# Nanobody mutations against an ANTAR domain-containing protein

The target is an ANTAR domain-containing protein from Xanthomonas arboricola, possibly one domain of it. The site is mostly helical, with a short loop, and mixes charged, polar and hydrophobic side chains.

Target sequence: MRVLLVNDTEKPIGELRQALTCAGYAAVGAGVAAYVVDGLALARLAPIVQVALARFAQESNMRKRLDDVQQALQDRKLSDRAKGLLMEKRGLSEADAYAALRQQAMKQGVKLAEVARRIVAMAELLG

Starting binder, a 113-residue nanobody: DVQLQASGGGSVQAGGSLRLSCVASQNISDLWGMGWYRQVPGSQRERVALIGRATIQYAGSVEGRFTISRDNAKNSIYLQMNNLKPEDSAVYYCRADGFQPYWGQGTQVTVSS

Modelled complex:
């Protein structure tokens, strides 16, 4: 389905174009010389625009949730790798390696994954 | 920076006992673990015992004969060495594991046959 883009200078056209595309409309940005529609009643487009904006917001929310899950997975991978480095390089048991990460995180006032990231980065730097 | 002072070494006959002490300059309850290593000239240091927050580990060659302990109030760890053998002769080093590892000066243990 094609939707003619109306040049309304009060609203950012780029965000509207992106929202319409995400909703499955072909945003026909025919070269602006082909279609300049003055006086088009927004009431005829308002339901379409509202659905497009709602769908774009929903898609953006879903992407944020996916990013959060991926971050949690990366945090777990970092923590597991840091535990392994402490067990290998410092001879700590698994329980003591985890306790070391927790203790360091509490001492530094940061999340455990941040301590893990610093330990992994230091080990990679020293090779 | 954690400074470690090891003491209690000396000479003893086979079958005898010694107790090593290591005093830390800072609160050892903040450390991830502490332990004892030993080194014979010409060899790499080997771990003898490690006391962590949750577990204690021993080298197989000393298990049952050596006991590591911790006294947080005195910022100290100890190594009780019983039934000593000539092959236990070495320089014994205290080590602390925090974000960085720290080593103490060695104390000589000599076991004569």
């Amino acid at each position: 389905m094609r939707v003619l883009l109306v040049n309304d200078t009060e609203k950012p056209i780029g965000e509207l174009r992106q929202a319409l595309t995400c909703a499955g409309y072909a945003a026909v940005g025919a070269g602006v010389a082909a279609y300049v529609v003055d006086g088009l009643a927004l009431a005829r487009l308002a339901p379409i625009v509202q659905v497009a904006l709602a769908r774009f917001a929903q898609e953006s929310n879903m992407r944020k949730r996916l990013d959060d899950v991926q971050q949690a997975l990366q945090d777990r991978k970092l923590s597991d790798r840091a535990k392994g480095l402490l067990m290998e390089k410092r001879g700590l048991s698994e329980a003591d390696a985890y306790a070391a990460l927790r203790q360091q995180a509490m001492k530094q006032g940061v999340k455990l994954a941040e301590v893990a990231r610093r330990i992994v980065a230091m080990a990679e730097l020293l090779g | 920076d954690v400074q470690l002072q090891a003491s209690g070494g000396g000479s003893v006959q086979a079958g005898g006992s010694l107790r090593l002490s290591c005093v830390a300059s800072q609160n050892i309850s903040d450390l991830w673990g502490m332990g004892w290593y030993r080194q014979v000239p010409g060899s790499q240091r080997e771990r003898v015992a490690l006391i962590g927050r949750a577990t204690i580990q021993y080298a197989g060659s000393v298990e049952g004969r050596f006991t590591i302990s911790r006294d947080n109030a005195k910022n100290s760890i100890y190594l009780q060495m019983n039934n000593l053998k000539p092959e236990d002769s070495a320089v014994y080093y205290c080590r602390a594991d925090g974000f960085q590892p720290y080593w103490g000066q060695g104390t000589q243990v000599t076991v004569s046959s």

Every structure and binding effect described here is computed, not measured. All mutations are in the binder, and each variant is built from and compared with the reference, the best design so far. Numbering is sequential along each chain and follows no antibody scheme.

## Tryptophan 32 to serine, glycine 98 to isoleucine

What is the predicted consequence for binding?

Result: Greatly reduced binding. In CDR1, Trp32 lies against target Leu86, Leu92, Ala100 and Gln104, while the Gly98 backbone in CDR3 hydrogen-bonds to target Arg90. The variant finds no reliable binding position. Losing the large ring is a plausible cause, though isoleucine may contribute.

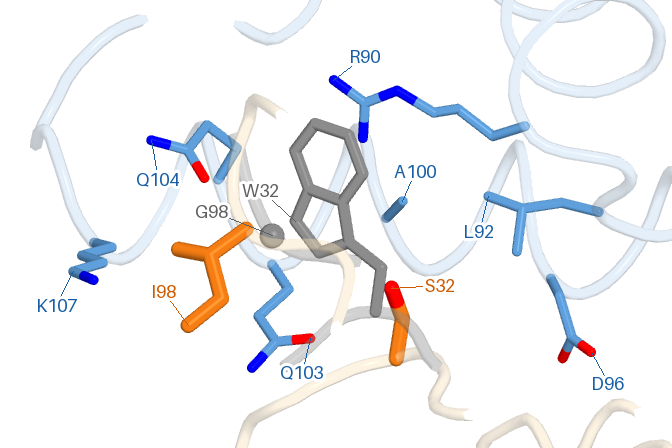
Tryptophan 32 to serine and glycine 98 to isoleucine, overlaid on the reference pose near target Arg90, Leu92 and Gln104, with old side chains gray, new ones orange and target residues blue. Dashes in these pictures mark polar contacts in a single prediction; the text counts only contacts that most of the models share.

## Leucine 50 to lysine

Is this variant modelled as tighter or looser than the reference?

Result: Neither; predicted affinity is similar. Like leucine, this CDR2 lysine rests on target Leu92. It also touches target Gly91 and hydrogen-bonds to the Arg90 backbone, gains perhaps offset by the cost of sheltering a charge.

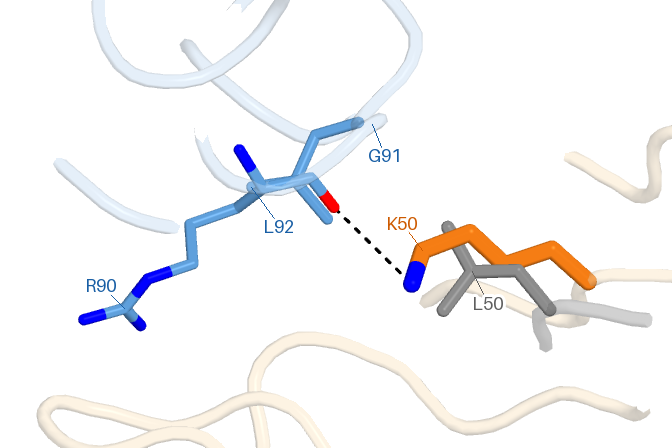
Leucine 50 to lysine, with target Arg90, Gly91 and Leu92.

## Glycine 52 to proline, arginine 95 to aspartate

Are these mutations likely to reinforce the interaction?

Result: No, it is predicted to be severely undermined. Gly52 in CDR2 only grazes target Asp96, and Arg95 in CDR3 sits near the like-charged target Arg90. Reversing that charge looks attractive, yet no convincing complex emerges. Proline could distort CDR2, but the effects cannot be separated.

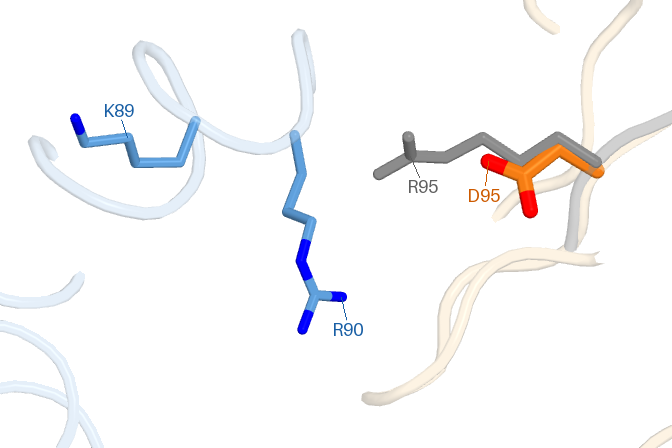
Arginine 95 to aspartate, overlaid on the reference pose near target Lys89 and Arg90.

## Arginine 53 to phenylalanine, alanine 54 to threonine

Is this pair predicted to enhance, reduce or preserve affinity?

Result: Affinity-enhancing in the model. Phe53 gives up arginine's hydrogen bond to target Gln103 but spreads across Asp96, Ala99, Ala100 and Gln103, where the small alanines plausibly leave room for a ring. Thr54 adds a side-chain hydrogen bond to target Asp96. Either CDR2 mutation may help, and both enter the reference.

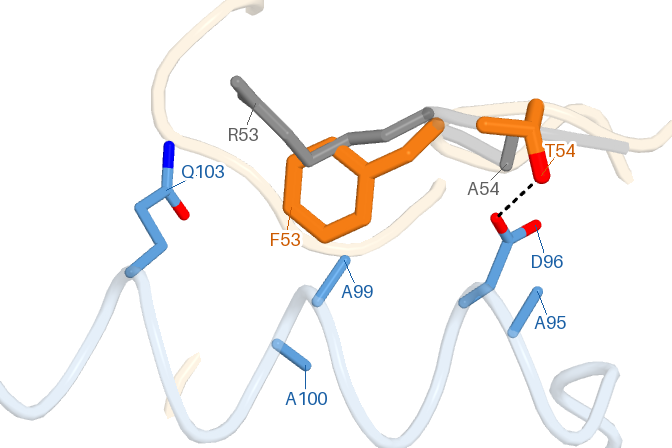
Arginine 53 to phenylalanine and alanine 54 to threonine, with target Asp96, Ala99, Ala100 and Gln103.

## Glycine 98 to aspartate

How is binding expected to respond?

Result: Essentially unaltered binding is predicted. Asp98 keeps the backbone bond to target Arg90 but forms no salt bridge. Binder Phe99 gains contact with target Arg118, while binder Asp30 and Trp32 lose contacts with target Gln103 and Leu92, respectively.

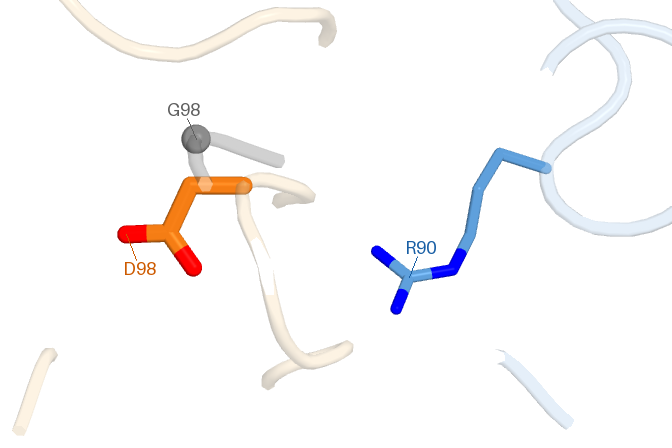
Glycine 98 to aspartate, with target Arg90.

## Threonine 54 to arginine, arginine 95 to glutamate

Does the model make this variant tighter or looser?

Result: Much looser. Arg54 loses threonine's side-chain bond to target Asp96 and brings positive charge near target Arg102. Glu95 makes no lasting target contact, so the charge reversal earns no salt bridge. Binder residues 30, 32 and 53 also lose contacts.

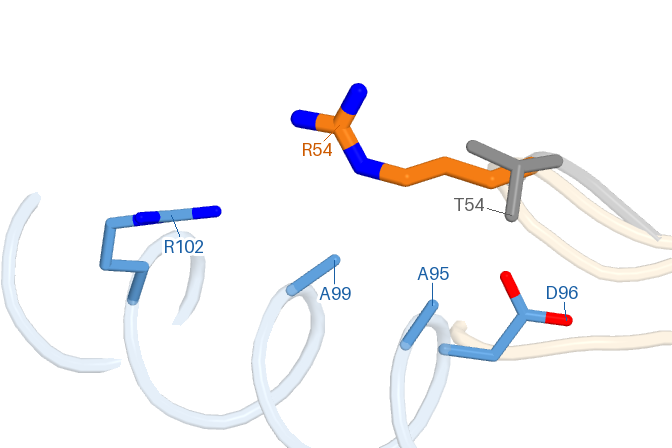
Threonine 54 to arginine, with target Asp96 and Arg102.

## Glycine 52 to histidine, phenylalanine 53 to proline

Is a stronger interaction likely?

Result: No, it is predicted to stay much as it is. Pro53 loses the backbone bond to target Asp96, having no amide hydrogen, and most of the ring's packing. His52 reaches target Gly91 and Leu92 and hydrogen-bonds to the Arg90 backbone, which may compensate.

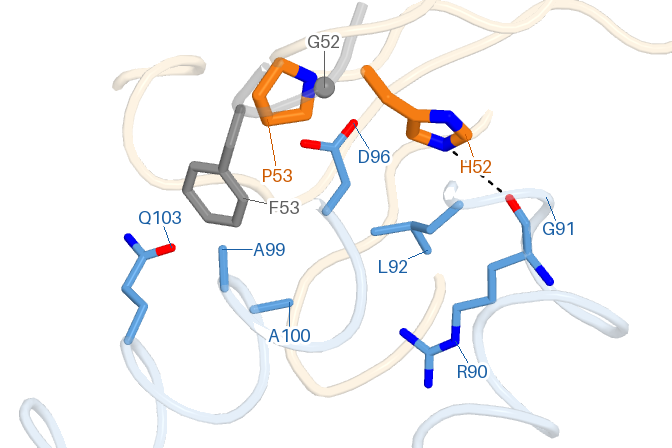
Glycine 52 to histidine and phenylalanine 53 to proline, with target Arg90, Gly91, Leu92 and Asp96.

## Arginine 95 to tyrosine, proline 101 to alanine

In which direction does predicted affinity move?

Result: The pair is affinity-reducing. Tyr95 removes the like-charge pairing with target Arg90 but scarcely reaches it, and Ala101 largely gives up proline's packing there. That lost CDR3 packing may outweigh any electrostatic relief.

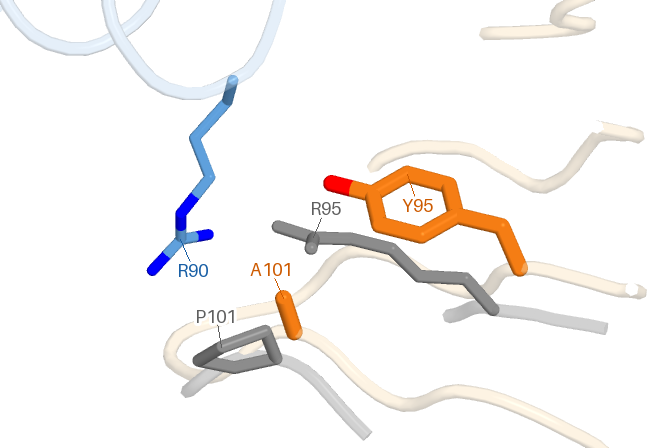
Arginine 95 to tyrosine and proline 101 to alanine, with target Arg90.

## Phenylalanine 53 to methionine, aspartate 97 to serine

What is the modelled effect on binding?

Result: Reduced binding. Met53 keeps packing with target Ala99 and Gln103 but not with Asp96 or Ala100. In CDR3, Ser97 touches target Arg90 but cannot replace aspartate's salt bridge. Either loss could matter.

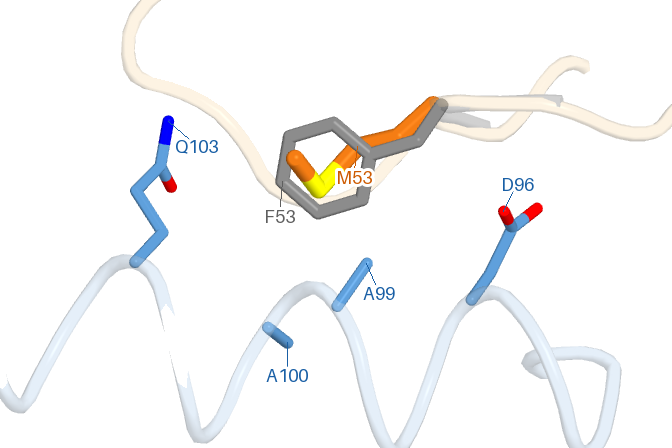
Phenylalanine 53 to methionine, with target Asp96, Ala99, Ala100 and Gln103.

## Phenylalanine 53 to tryptophan, glycine 98 to arginine

Is a tighter or a looser binder expected?

Result: Looser, by prediction. The larger ring reaches no new target residue and loses packing on Asp96. Arg98 approaches target Lys107, probably causing repulsion, and binder Thr55 loses its backbone bond to target Asp96.

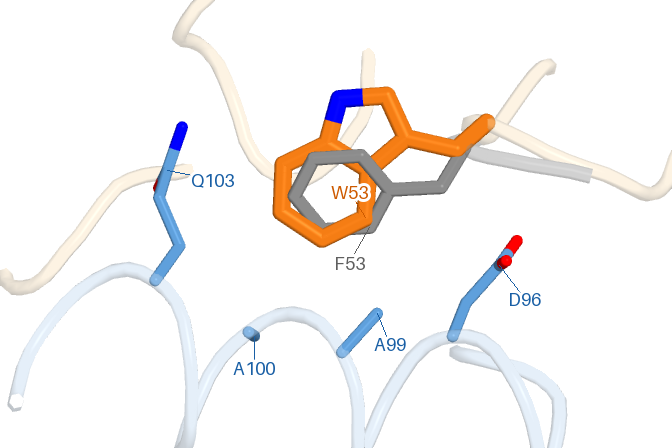
Phenylalanine 53 to tryptophan, with target Asp96, Ala99, Ala100 and Gln103.

## Serine 29 to leucine

Is this mutation likely to strengthen the interaction?

Result: No, little change is predicted. Ser29 in CDR1 only brushes target Gln103. Leu29 bonds to it through the backbone while binder Asp30 loses the equivalent bond, an apparent swap that makes no use of leucine's side chain.

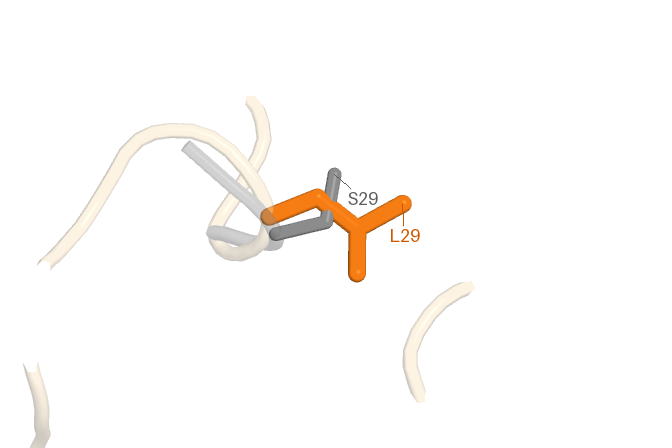
Serine 29 to leucine, with no target residue close enough to draw.

## Aspartate 30 to glutamate, phenylalanine 99 to tryptophan

How does the model categorise this pair's effect on affinity?

Result: Affinity-enhancing. The longer Glu30 forms a salt bridge with target Lys107. Trp99 keeps phenylalanine's packing on target Gln104 and Met122, adds Ile119, and hydrogen-bonds to Gln104, which its ring NH makes possible. The two share any credit and join the reference.

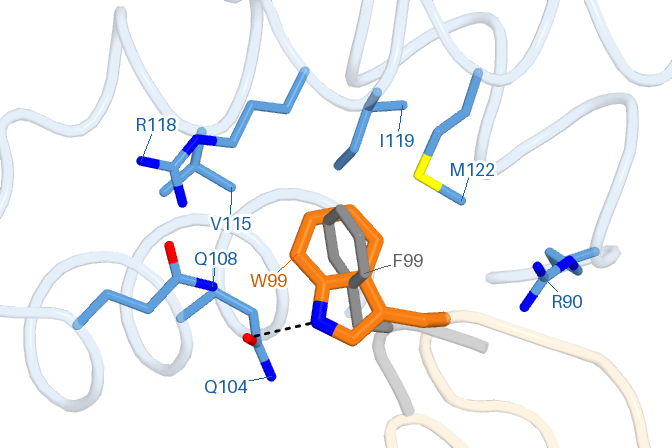
Phenylalanine 99 to tryptophan, with target Gln104, Ile119 and Met122.

## Glycine 52 to leucine, threonine 55 to glutamine

What is predicted to happen to binding?

Result: Sharply reduced binding. Thr55 in CDR2 hydrogen-bonds to target Ser93 and Asp96, and the variant has no dependable placement. Glutamine may be too long for those bonds. Leucine could also interfere, although the histidine variant shows that position 52 can accept bulk.

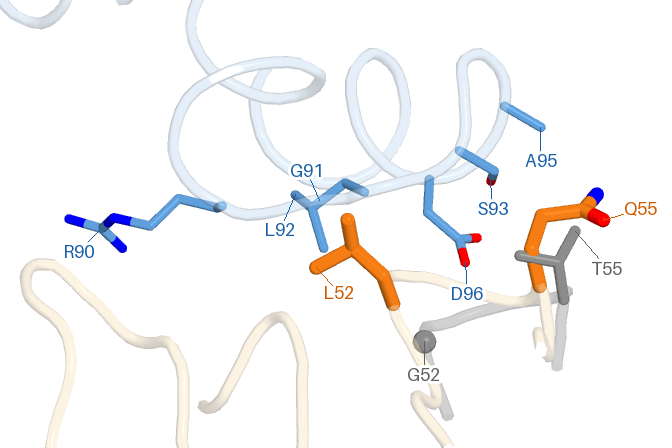
Glycine 52 to leucine and threonine 55 to glutamine, overlaid on the reference pose near target Leu92, Ser93 and Asp96.

## Threonine 55 to glycine, glutamine 100 to proline

Relative to the reference, is this variant computed to be tighter or looser?

Result: Far looser, with no credible docking arrangement. Glycine removes the hydroxyl that serves target Ser93 and Asp96. Binder Gln100 hardly meets target Arg90, but proline could reshape CDR3. Both Thr55 replacements fare badly, suggesting that it matters, though neither is tested alone.

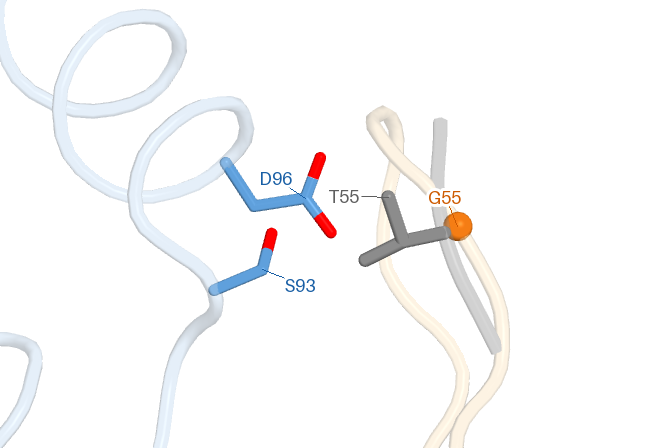
Threonine 55 to glycine, overlaid on the reference pose near target Ser93 and Asp96.

## Glycine 98 to tyrosine

Is the interaction likely to be reinforced?

Result: Yes, the model predicts so. Tyr98 retains the backbone bond to target Arg90, lies against Gln104, and hydrogen-bonds to Gln104 and Lys107. A hydroxyl-tipped ring appears to suit these long polar side chains. This single mutation earns the credit and joins the reference.

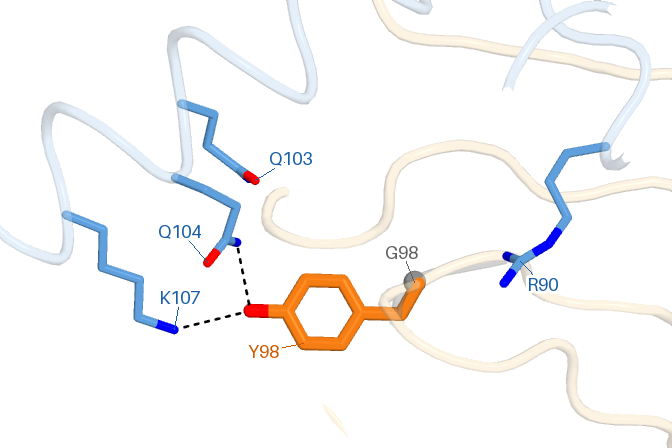
Glycine 98 to tyrosine, with target Arg90, Gln104 and Lys107.

## Phenylalanine 53 to threonine, threonine 54 to isoleucine

Which affinity category does the prediction give?

Result: Roughly affinity-neutral. Thr53 loses the ring's packing, and Ile54 trades a side-chain bond to target Asp96 for contact with Ala95. Both backbone bonds to Asp96 survive. The contacts do not fully explain this tolerance, but Phe53 is evidently replaceable here.

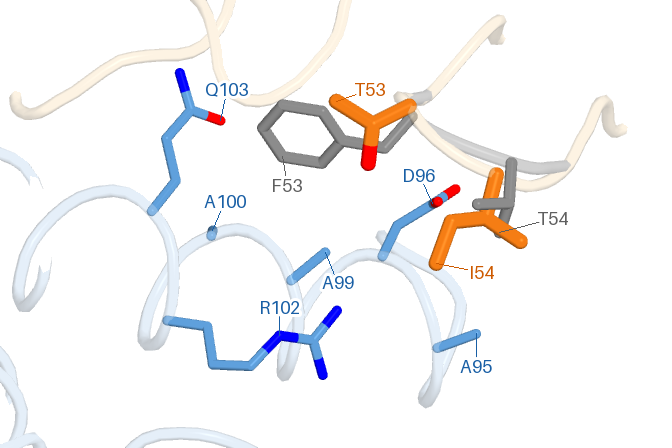
Phenylalanine 53 to threonine and threonine 54 to isoleucine, with target Ala95, Asp96 and Gln103.

## Glutamine 57 to lysine

What binding consequence does the model give?

Result: Practically unaltered binding. In CDR2, Lys57 preserves glutamine's hydrogen bond to the target Gly91 backbone and adds contact with Ser93. The binder's framework Arg47 loses its own bond to Gly91, possibly cancelling the gain.

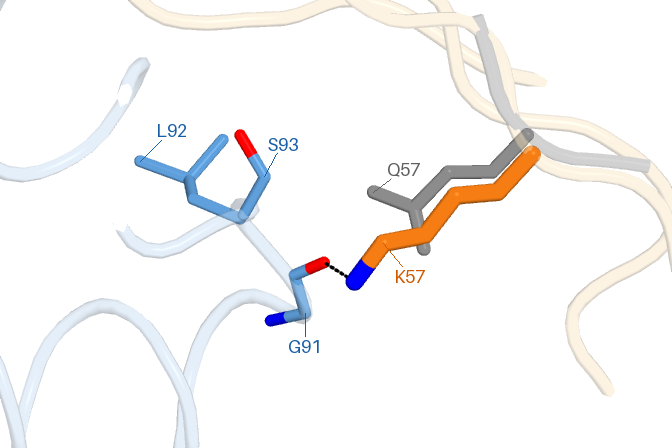
Glutamine 57 to lysine, with target Gly91, Leu92 and Ser93.

## Phenylalanine 53 to tryptophan, tyrosine 98 to tryptophan

Is the predicted binding tighter or looser?

Result: Looser. Trp98 keeps only the backbone bond to target Arg90, giving up tyrosine's contacts with Gln104 and Lys107, so aromatic bulk alone seems insufficient. Trp53 again loses packing on target Asp96.

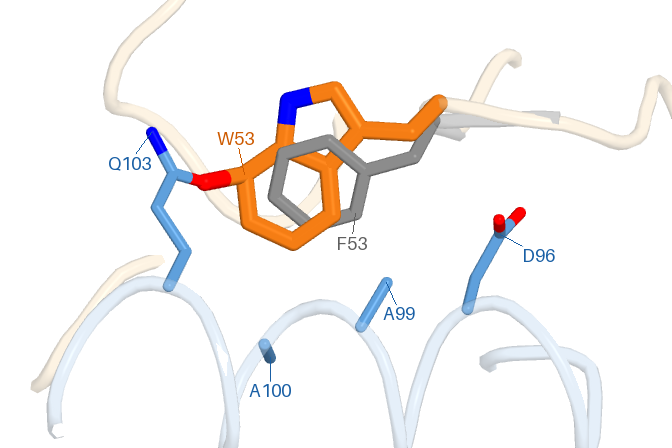
Phenylalanine 53 to tryptophan, with target Asp96, Ala99, Ala100 and Gln103.

## The best design

The best design carries Glu30, Phe53, Thr54, Tyr98 and Trp99. It is predicted to bind far better than the start, with moderate confidence in the modelled interface.

Final sequence: DVQLQASGGGSVQAGGSLRLSCVASQNISELWGMGWYRQVPGSQRERVALIGFTTIQYAGSVEGRFTISRDNAKNSIYLQMNNLKPEDSAVYYCRADYWQPYWGQGTQVTVSS

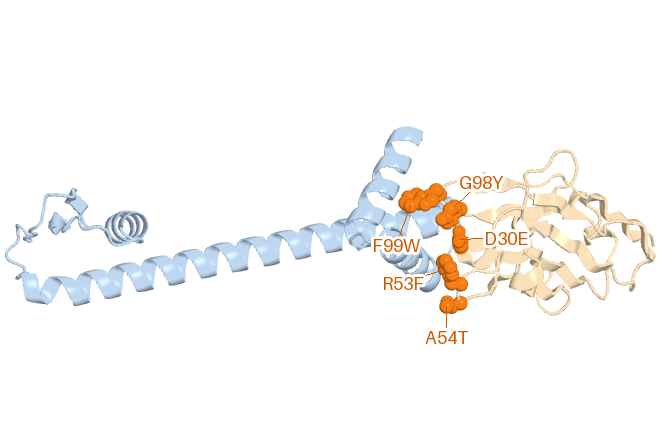
The final complex, with the target pale blue, the binder pale orange and side chains that differ from the start as orange spheres.

## What this target wants

The predictions favor large rings around target Gln104: binder Trp32 reaching Leu86 and Ala100, Trp99 reaching Ile119 and Met122, and Tyr98, the only mutation shown to help on its own. They also favor acidic side chains at binder positions 30 and 97, paired with target Lys107 and Arg90.

In CDR2, they favor backbone hydrogen bonds to target Asp96 and a short hydroxyl side chain at position 55. Phe53 with Thr54 works well, though other pairings are tolerated, as are the substitutions tried at binder positions 29, 50 and 57.

On evidence mostly from paired mutations, the predictions discourage shrinking Trp32, replacing Thr55, putting tryptophan at 53, and placing arginine near target Arg102 or Lys107. Every variant replacing binder Arg95 also fares worse, so an apparent charge conflict is not enough reason to remove it.